User: The target is a WYL domain-containing protein from Bacillaceae.

Target sequence: MKGLLQRAAQSKEKVQIVYLTDEGKMSQRYVSVIKVNETHLVCYCHYKKQRRMFKLENILAADVYRKRAKAF

Starting minibinder: EDLEELQRRADPKIREARELQEELAQQDSEEETAPVIFFARMNFEEALRRLFRRARERGSAETLRRAARSFLRFLSRVIRALERFRRARA

Modelled complex:
Amino acid sequence: MKGLLQRAAQSKEKVQIVYLTDEGKMSQRYVSVIKVNETHLVCYCHYKKQRRMFKLENILAADVYRKRAKAF
Amino acid sequence: EDLEELQRRADPKIREARELQEELAQQDSEEETAPVIFFARMNFEEALRRLFRRARERGSAETLRRAARSFLRFLSRVIRALERFRRARA
């Protein structure tokens, strides 16, 4: 997971994450990764239009945002 | 206990979601939206395992119950989204 986020920061690809809040709620976020260290993700959340910090241990799933190109 | 009950309720939903993922992978569409692609690729078993680990570390039965309900609702939304996408492509 950390490696995926680090690559997304370098490539400027957006990421979708599923995150467990301190209140015990699962949230799905669509983010641009700003930086990643050993414990935290710093990103821009496109839904809230805010910068956010998430603990990596609270991230339940992550994948790069993919759009398949179609020629019509 | 609460963890065992969550696992029991989550297992059939995870199985259903995985079957939908496999069906969609076999169809391999020409166009997919980002939310559906994420759901089609998500590892629900790993997500549940991470949820259990975090719940143990927090030690709150109330927080675990909230997380369990939220996870089950999330799975239900995923299943509906995958089913809707499959029907639109049929």

All structures and binding outcomes here are computed rather than measured.

Round 1 is E32->N + A67->V + F74->T. Binder E32 grazes target R68, A67 lies against target G24 with a backbone hydrogen bond, and F74 rests on target V18 and M26. Is this predicted to be affinity-enhancing, affinity-reducing or affinity-neutral?

Expert: Strongly affinity-reducing in the prediction, with no reliable bound arrangement. Threonine may cover the hydrophobic V18 and M26 poorly, and branched valine may crowd G24, but these effects cannot be separated.

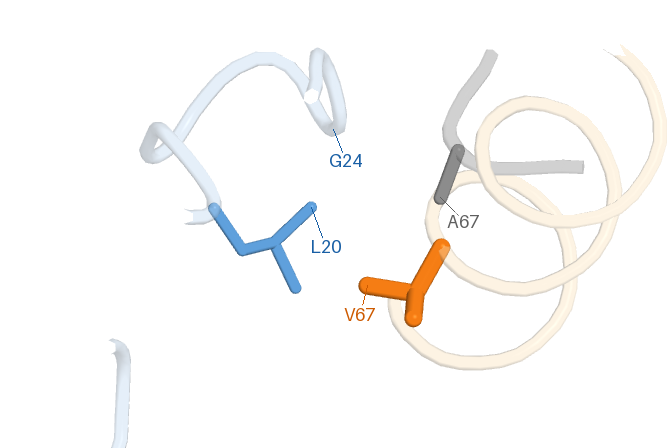
A67->V beside target L20 and G24, with the old side chain gray, the new one orange and target residues blue. Here and below, any dashes link polar atoms that lie close in one sampled model; the text goes by what most predictions agree on, which may be fewer bonds.

User: Round 2 is S29->G, at a binder loop residue with no lasting target contact. True or false: predicted binding weakens.

Expert: False; predicted binding barely shifts. G29 only brushes target A71, so this position probably contributes little. The starting design remains the parent.

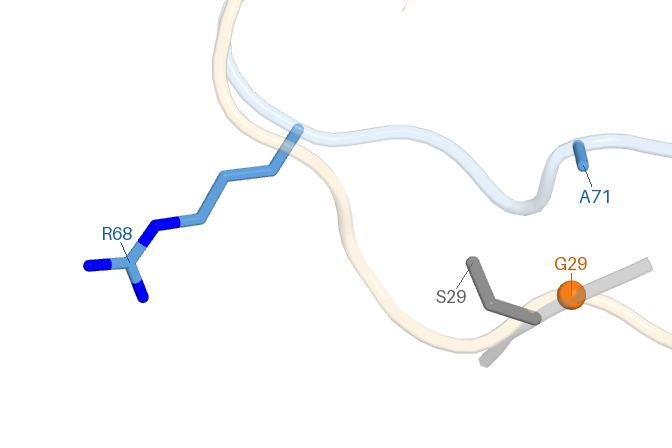
S29->G with target R68 and A71.

User: Round 3 is F39->H + M42->R + E57->N + R58->N. Binder F39 touches target Q28, M42 touches target A61, and binder E57 sits near the target's own E57. Binder R58 forms a salt bridge with target D22, hydrogen-bonds to target T21 and N58, and leans on target L20. What is the predicted consequence?

Expert: Decline, and a steep one: the model cannot place the binder with confidence. Asparagine may be too short to maintain R58's network, and arginine may suit M42's nonpolar contact poorly, though neither is tested alone.

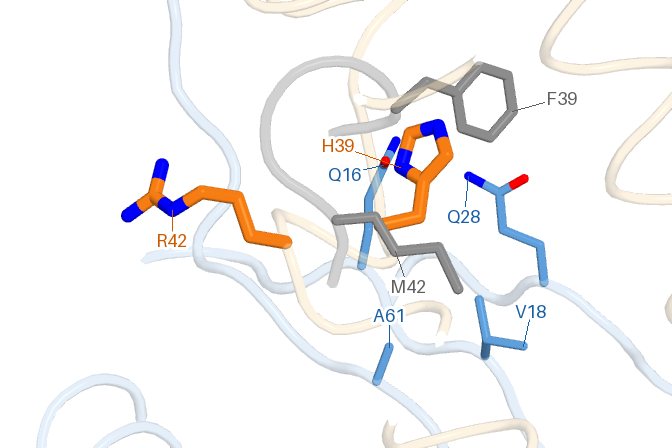
F39->H and M42->R, overlaid on the parent's pose, with target Q16, V18, Q28 and A61.

User: Round 4 is E31->G + F74->K. Binder loop residue E31 skims target R68, K70 and F72, while F74 covers target V18 and M26. Is predicted binding preserved, improved or reduced?

Expert: Greatly reduced, with no dependable modelled complex. Putting a charge against a hydrophobic patch is the likelier cause, although the loop substitution could contribute.

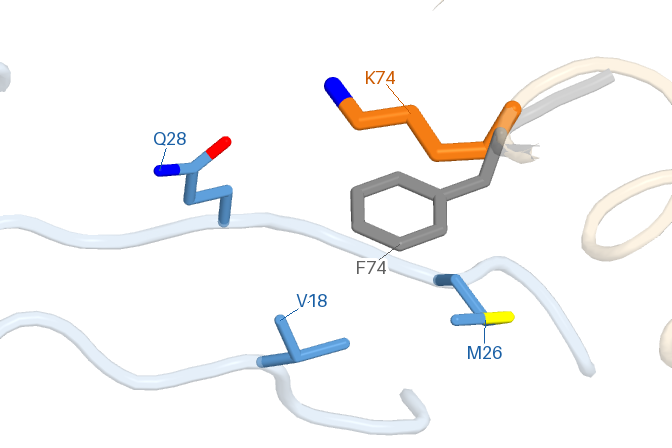
F74->K, overlaid on the parent's pose, with target V18, M26 and Q28.

User: Round 5 is R54->L + T63->L + A67->M. Binder R54 makes a salt bridge with target E57 and a hydrogen bond to target N58. T63 barely reaches target D22 and G24, and A67 sits against G24. Is the binder predicted to attach better?

Expert: Yes, it is predicted to attach better, and this becomes the parent. L54 rests on target L20 and E57, L63 on target E23, and M67 on target L20 and G24. Enclosing L20 between nonpolar side chains from helices 3 and 4 plausibly outweighs the lost polar bonds, though the credit belongs to the set.

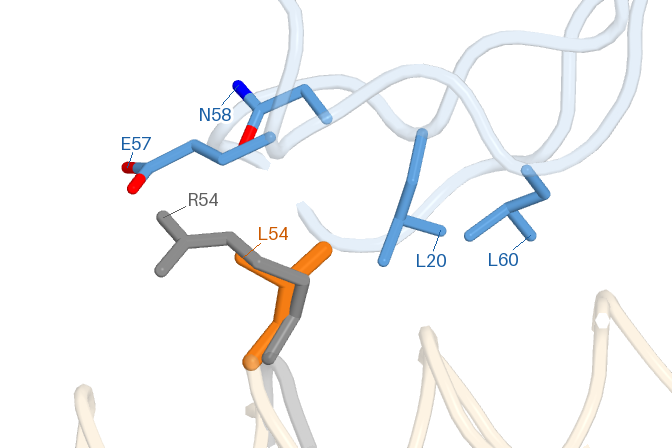
R54->L with target L20, E57, N58 and L60.

User: Round 6 is A25->D + R41->K + F74->L. Binder A25 has no steady target contact, R41 pairs with target D63 near the like-charged target R66, and F74 lies on target V18 and M26. How would you categorise the predicted effect on affinity?

Expert: Sharply affinity-reducing; no credible bound structure is predicted. All the variants replacing F74 have lost their pose, which hints that even hydrophobic leucine cannot stand in for the ring. Each carries other substitutions, however.

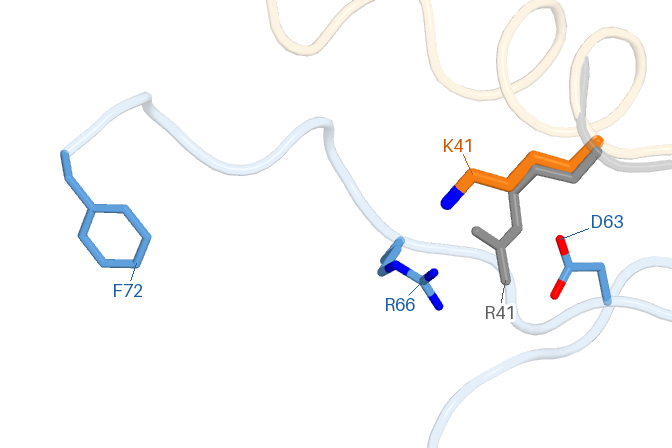
R41->K with target D63, R66 and F72.

User: Round 7 is S70->L. Binder S70, on helix 4, nestles against target K25 and M26 and hydrogen-bonds to the M26 backbone. True or false: the modelled binder becomes weaker.

Expert: True, it is predicted to become much weaker, and its placement is no longer trustworthy. This substitution suffices by itself. Leucine has no hydroxyl to bond with the target's strand and is probably too bulky for so close an approach.

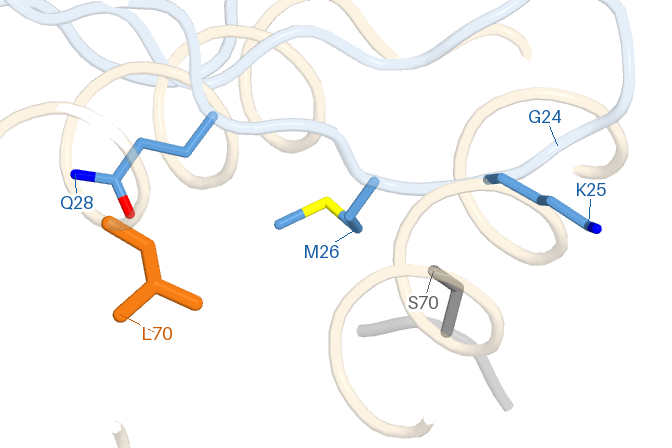
S70->L, overlaid on the parent's pose, with target G24, K25, M26 and Q28.

User: Round 8 is A25->Y + Q27->D + R41->M. Binder A25 and Q27 make no regular target contact, and R41 has its salt bridge to target D63. What is the predicted consequence?

Expert: Decline. Y25 and D27 stay clear of the target, and M41 hardly reaches D63. Losing the charge pair is the most direct explanation, though it is not isolated.

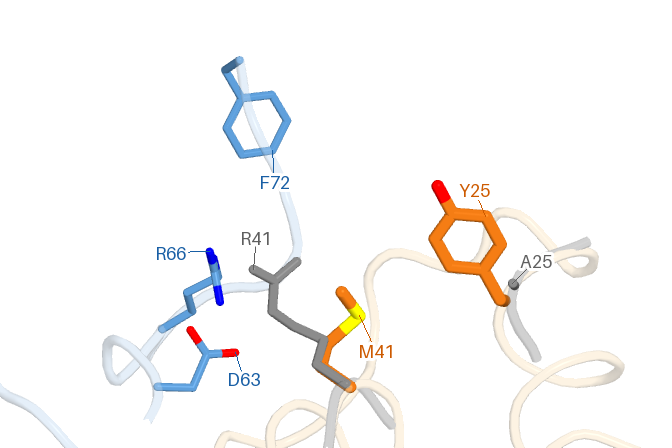
R41->M and A25->Y with target D63, R66 and F72.

User: Round 9 is L24->I + M42->V + R58->W. Binder L24 lacks a steady target contact, M42 rests on target A61, and R58 bonds with target D22 and N58. Does the prediction show binding preserved, improved or reduced?

Expert: Heavily reduced, with no convincing docked arrangement predicted. Tryptophan cannot form the salt bridge, and valine has less reach than methionine. Positions 42 and 58 also changed together in round 3, so either could be responsible.

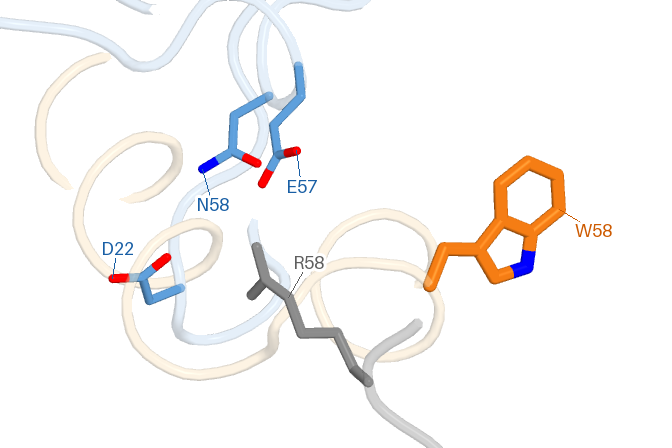
R58->W, overlaid on the parent's pose, with target D22, E57 and N58.

User: Round 10 is R41->K + L54->R. Binder R41 pairs with target D63, and L54 lies against target L20 and E57. Does the modelled binder attach better than the parent?

Expert: No, it is predicted to attach less well. K41 only grazes D63, suggesting that positive charge is insufficient without arginine's reach and shape. R54 touches L20 and hydrogen-bonds to target N58, but does not recover its original salt bridge. Since a pose survives with K41, that substitution alone probably does not explain round 6.

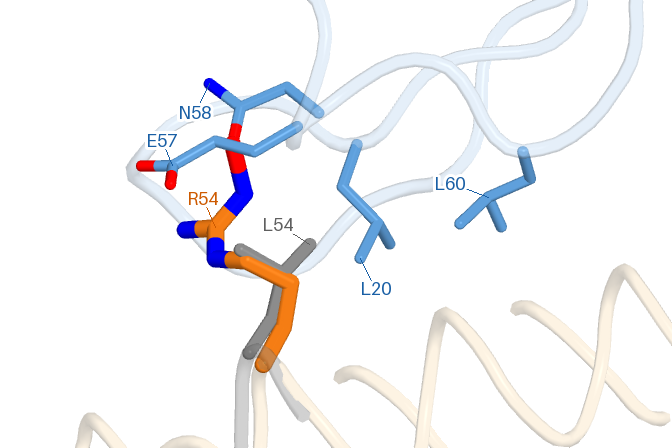
L54->R with target L20, E57, N58 and L60.

User: Round 11 is R50->N. Binder R50, on helix 3, lies across target M1 and L60. Is the prediction affinity-enhancing, affinity-reducing or affinity-neutral?

Expert: Affinity-reducing, as modelled. N50 still touches L60 and adds a hydrogen bond to its backbone, but it loses target M1, and binder A47 loses L60. Arginine's long chain apparently provides nonpolar cover that the new bond cannot replace.

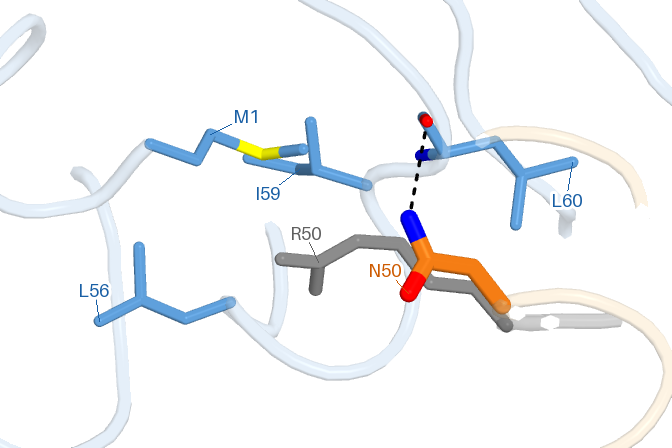
R50->N with target M1, L56, I59 and L60.

User: Round 12 is M67->F. Binder M67 contacts target L20 and G24. True or false: computed binding gets weaker.

Expert: False; computed binding hardly moves. F67 keeps both contacts, while binder L54 shifts off L20 and the hydrogen bond from binder S70 moves from target M26 to G24. The site seems to accept either large hydrophobic residue, and the parent keeps methionine.

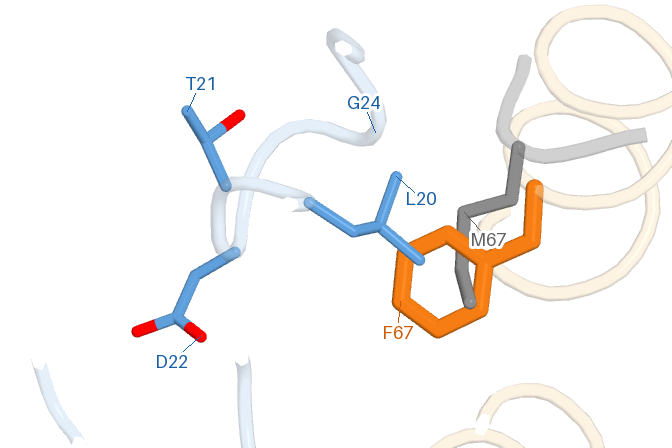
M67->F with target L20, T21, D22 and G24.

User: Round 13 is A25->P. Binder A25, in helix 1, has no persistent target contact. A verdict on the predicted consequence?

Expert: None. P25 also stays off the target. Proline usually disrupts helices, but this one may sit near enough to the helix end to be tolerated. It is not carried forward.

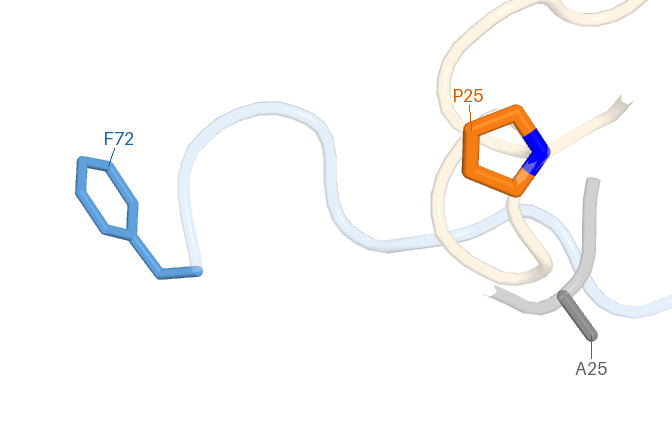
A25->P with target F72.

User: Round 14 is L54->Q + E57->Q. Binder L54 touches target L20 and E57, and binder E57 faces that same target glutamate. Is modelled binding preserved, improved or reduced?

Expert: Preserved in the model, so the parent stays. Q54 keeps both contacts and hydrogen-bonds to the backbone of target E57, which Q57 just brushes. Relief of charge repulsion might offset a less hydrophobic partner for L20, or both effects may be small.

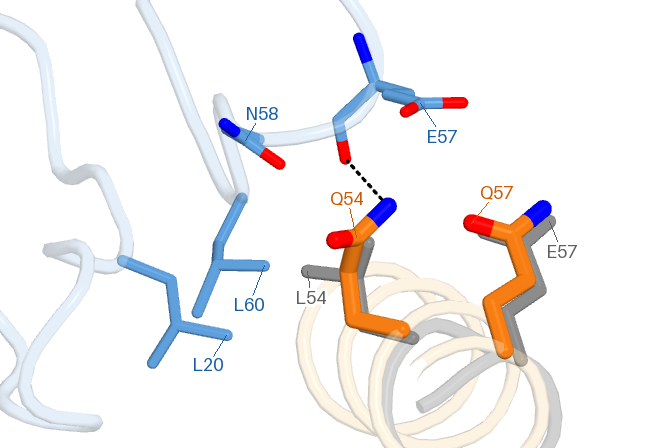
L54->Q and E57->Q with target L20, E57, N58 and L60.

User: Round 15 is E30->G + A40->M. Neither binder E30, in a loop, nor A40, in helix 2, steadily touches the target. Is attachment expected to be better?

Expert: Yes, better attachment is predicted, and both substitutions enter the parent. G30 lightly touches target R68, and M40 makes no lasting target contact, so the contacts do not explain the gain.

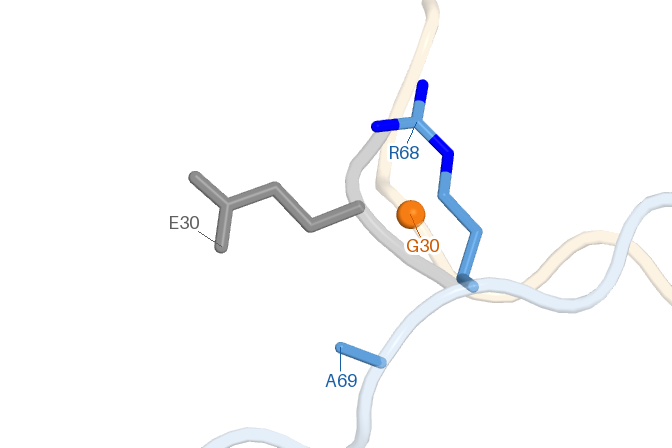
E30->G with target R68 and A69.

User: Round 16 is E1->M, at the binder's N-terminus, with no steady target contact. Which category does the predicted affinity change fall into?

Expert: Affinity-enhancing by prediction, making this the parent. The new methionine does not engage the target either, and binder F38 loses its contact with target Q28. The interface offers no evident reason for the improvement.

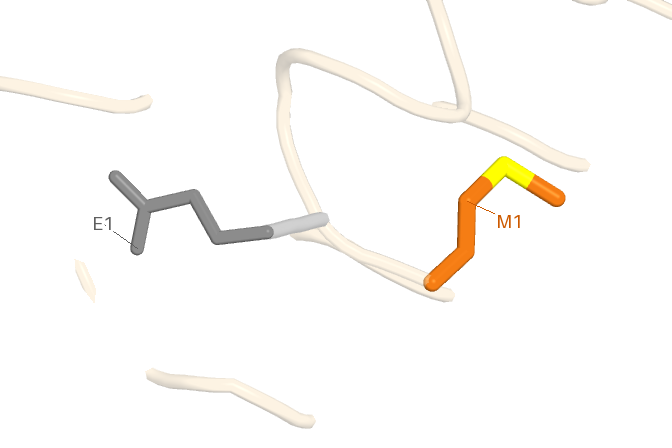
E1->M, with the old binder overlaid on the new pose and no target residue near enough to draw.

User: Round 17 is E32->K + A34->S + L54->K + E57->L. Binder E32 now rests on target A69, A34 on target Y65, and L54 on target L20 and E57, with binder E57 still near that glutamate. True or false: predicted binding is weaker.

Expert: True, it is predicted to be weaker. K54 keeps L20 and gains a salt bridge to target D22 and a hydrogen bond to target N58, while L57 makes no steady contact. However, K32 only skims target Y65 and K67, S34 leaves Y65, and binder I37 loses target R68. Loosening around the target's C-terminal loop may outweigh the new bonds.

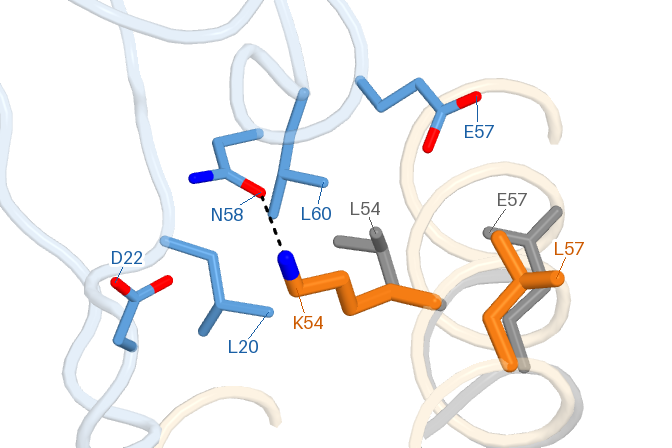
L54->K and E57->L with target L20, D22, E57, N58 and L60.

User: Round 18 is P35->N + F39->L + L54->V + E57->R. Binder P35 and F39 lightly touch target Q16 and Q28, respectively. L54 contacts target L20 and E57, and binder E57 sits by that like charge. What does the model predict?

Expert: Improvement, so this becomes the parent. R57 forms a salt bridge with target E57, N35 hydrogen-bonds to target Q28, and binder F38 regains Q28. V54 keeps L20, while L39 has no steady contact. Turning repulsion into attraction is a plausible contributor, since the variants that merely removed the charge brought no gain, but no substitution here is isolated.

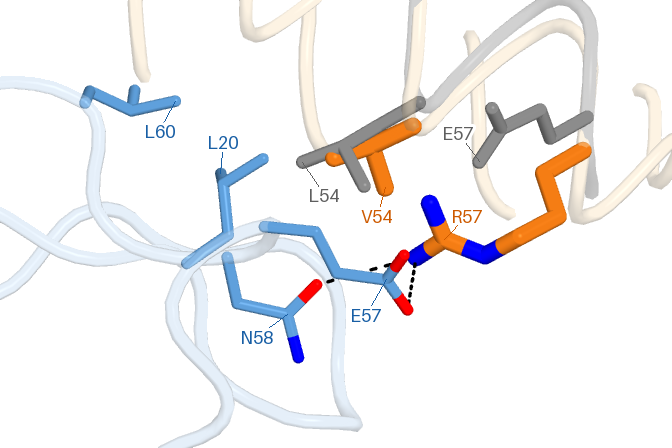
L54->V and E57->R with target L20, E57, N58 and L60.

User: Which design is best overall, and what does this target want?

Expert: The round 18 design, which has a confidently modelled interface and is predicted to bind far better than the start. It carries E1->M + E30->G + P35->N + F39->L + A40->M + R54->V + E57->R + T63->L + A67->M.

Final sequence: MDLEELQRRADPKIREARELQEELAQQDSGEETANVIFLMRMNFEEALRRLFRVARRRGSAELLRRMARSFLRFLSRVIRALERFRRARA

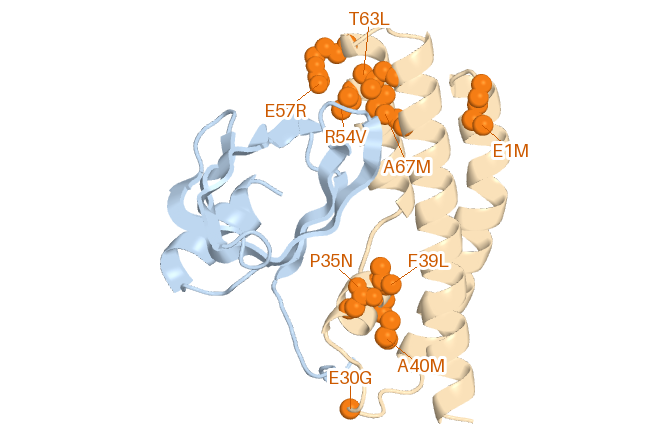
The final complex, with the target pale blue, the binder pale orange and side chains that differ from the start as orange spheres.

The predictions favor hydrophobic cover over the target's strands: binder F38 on V18 and its neighbours, F71 and F74 on M26, M42 on A61, and valine or leucine at 54 with a large nonpolar residue at 67 around L20. Binder A34 and I37 hold the target's C-terminal loop.

They also favor a small hydrogen-bonding serine at binder position 70 and the long R50 over target M1 and L60. With less certainty, they favor arginines at 41 and 57 opposite target D63 and E57, and asparagine at 35 beside target Q28.

The clearest things to avoid are bulk at binder position 70 and a short side chain at 50. Replacing binder F74, R41, M42 or R58 also looks risky, although that evidence comes from combined substitutions and R58 is not among the final design's main contacts.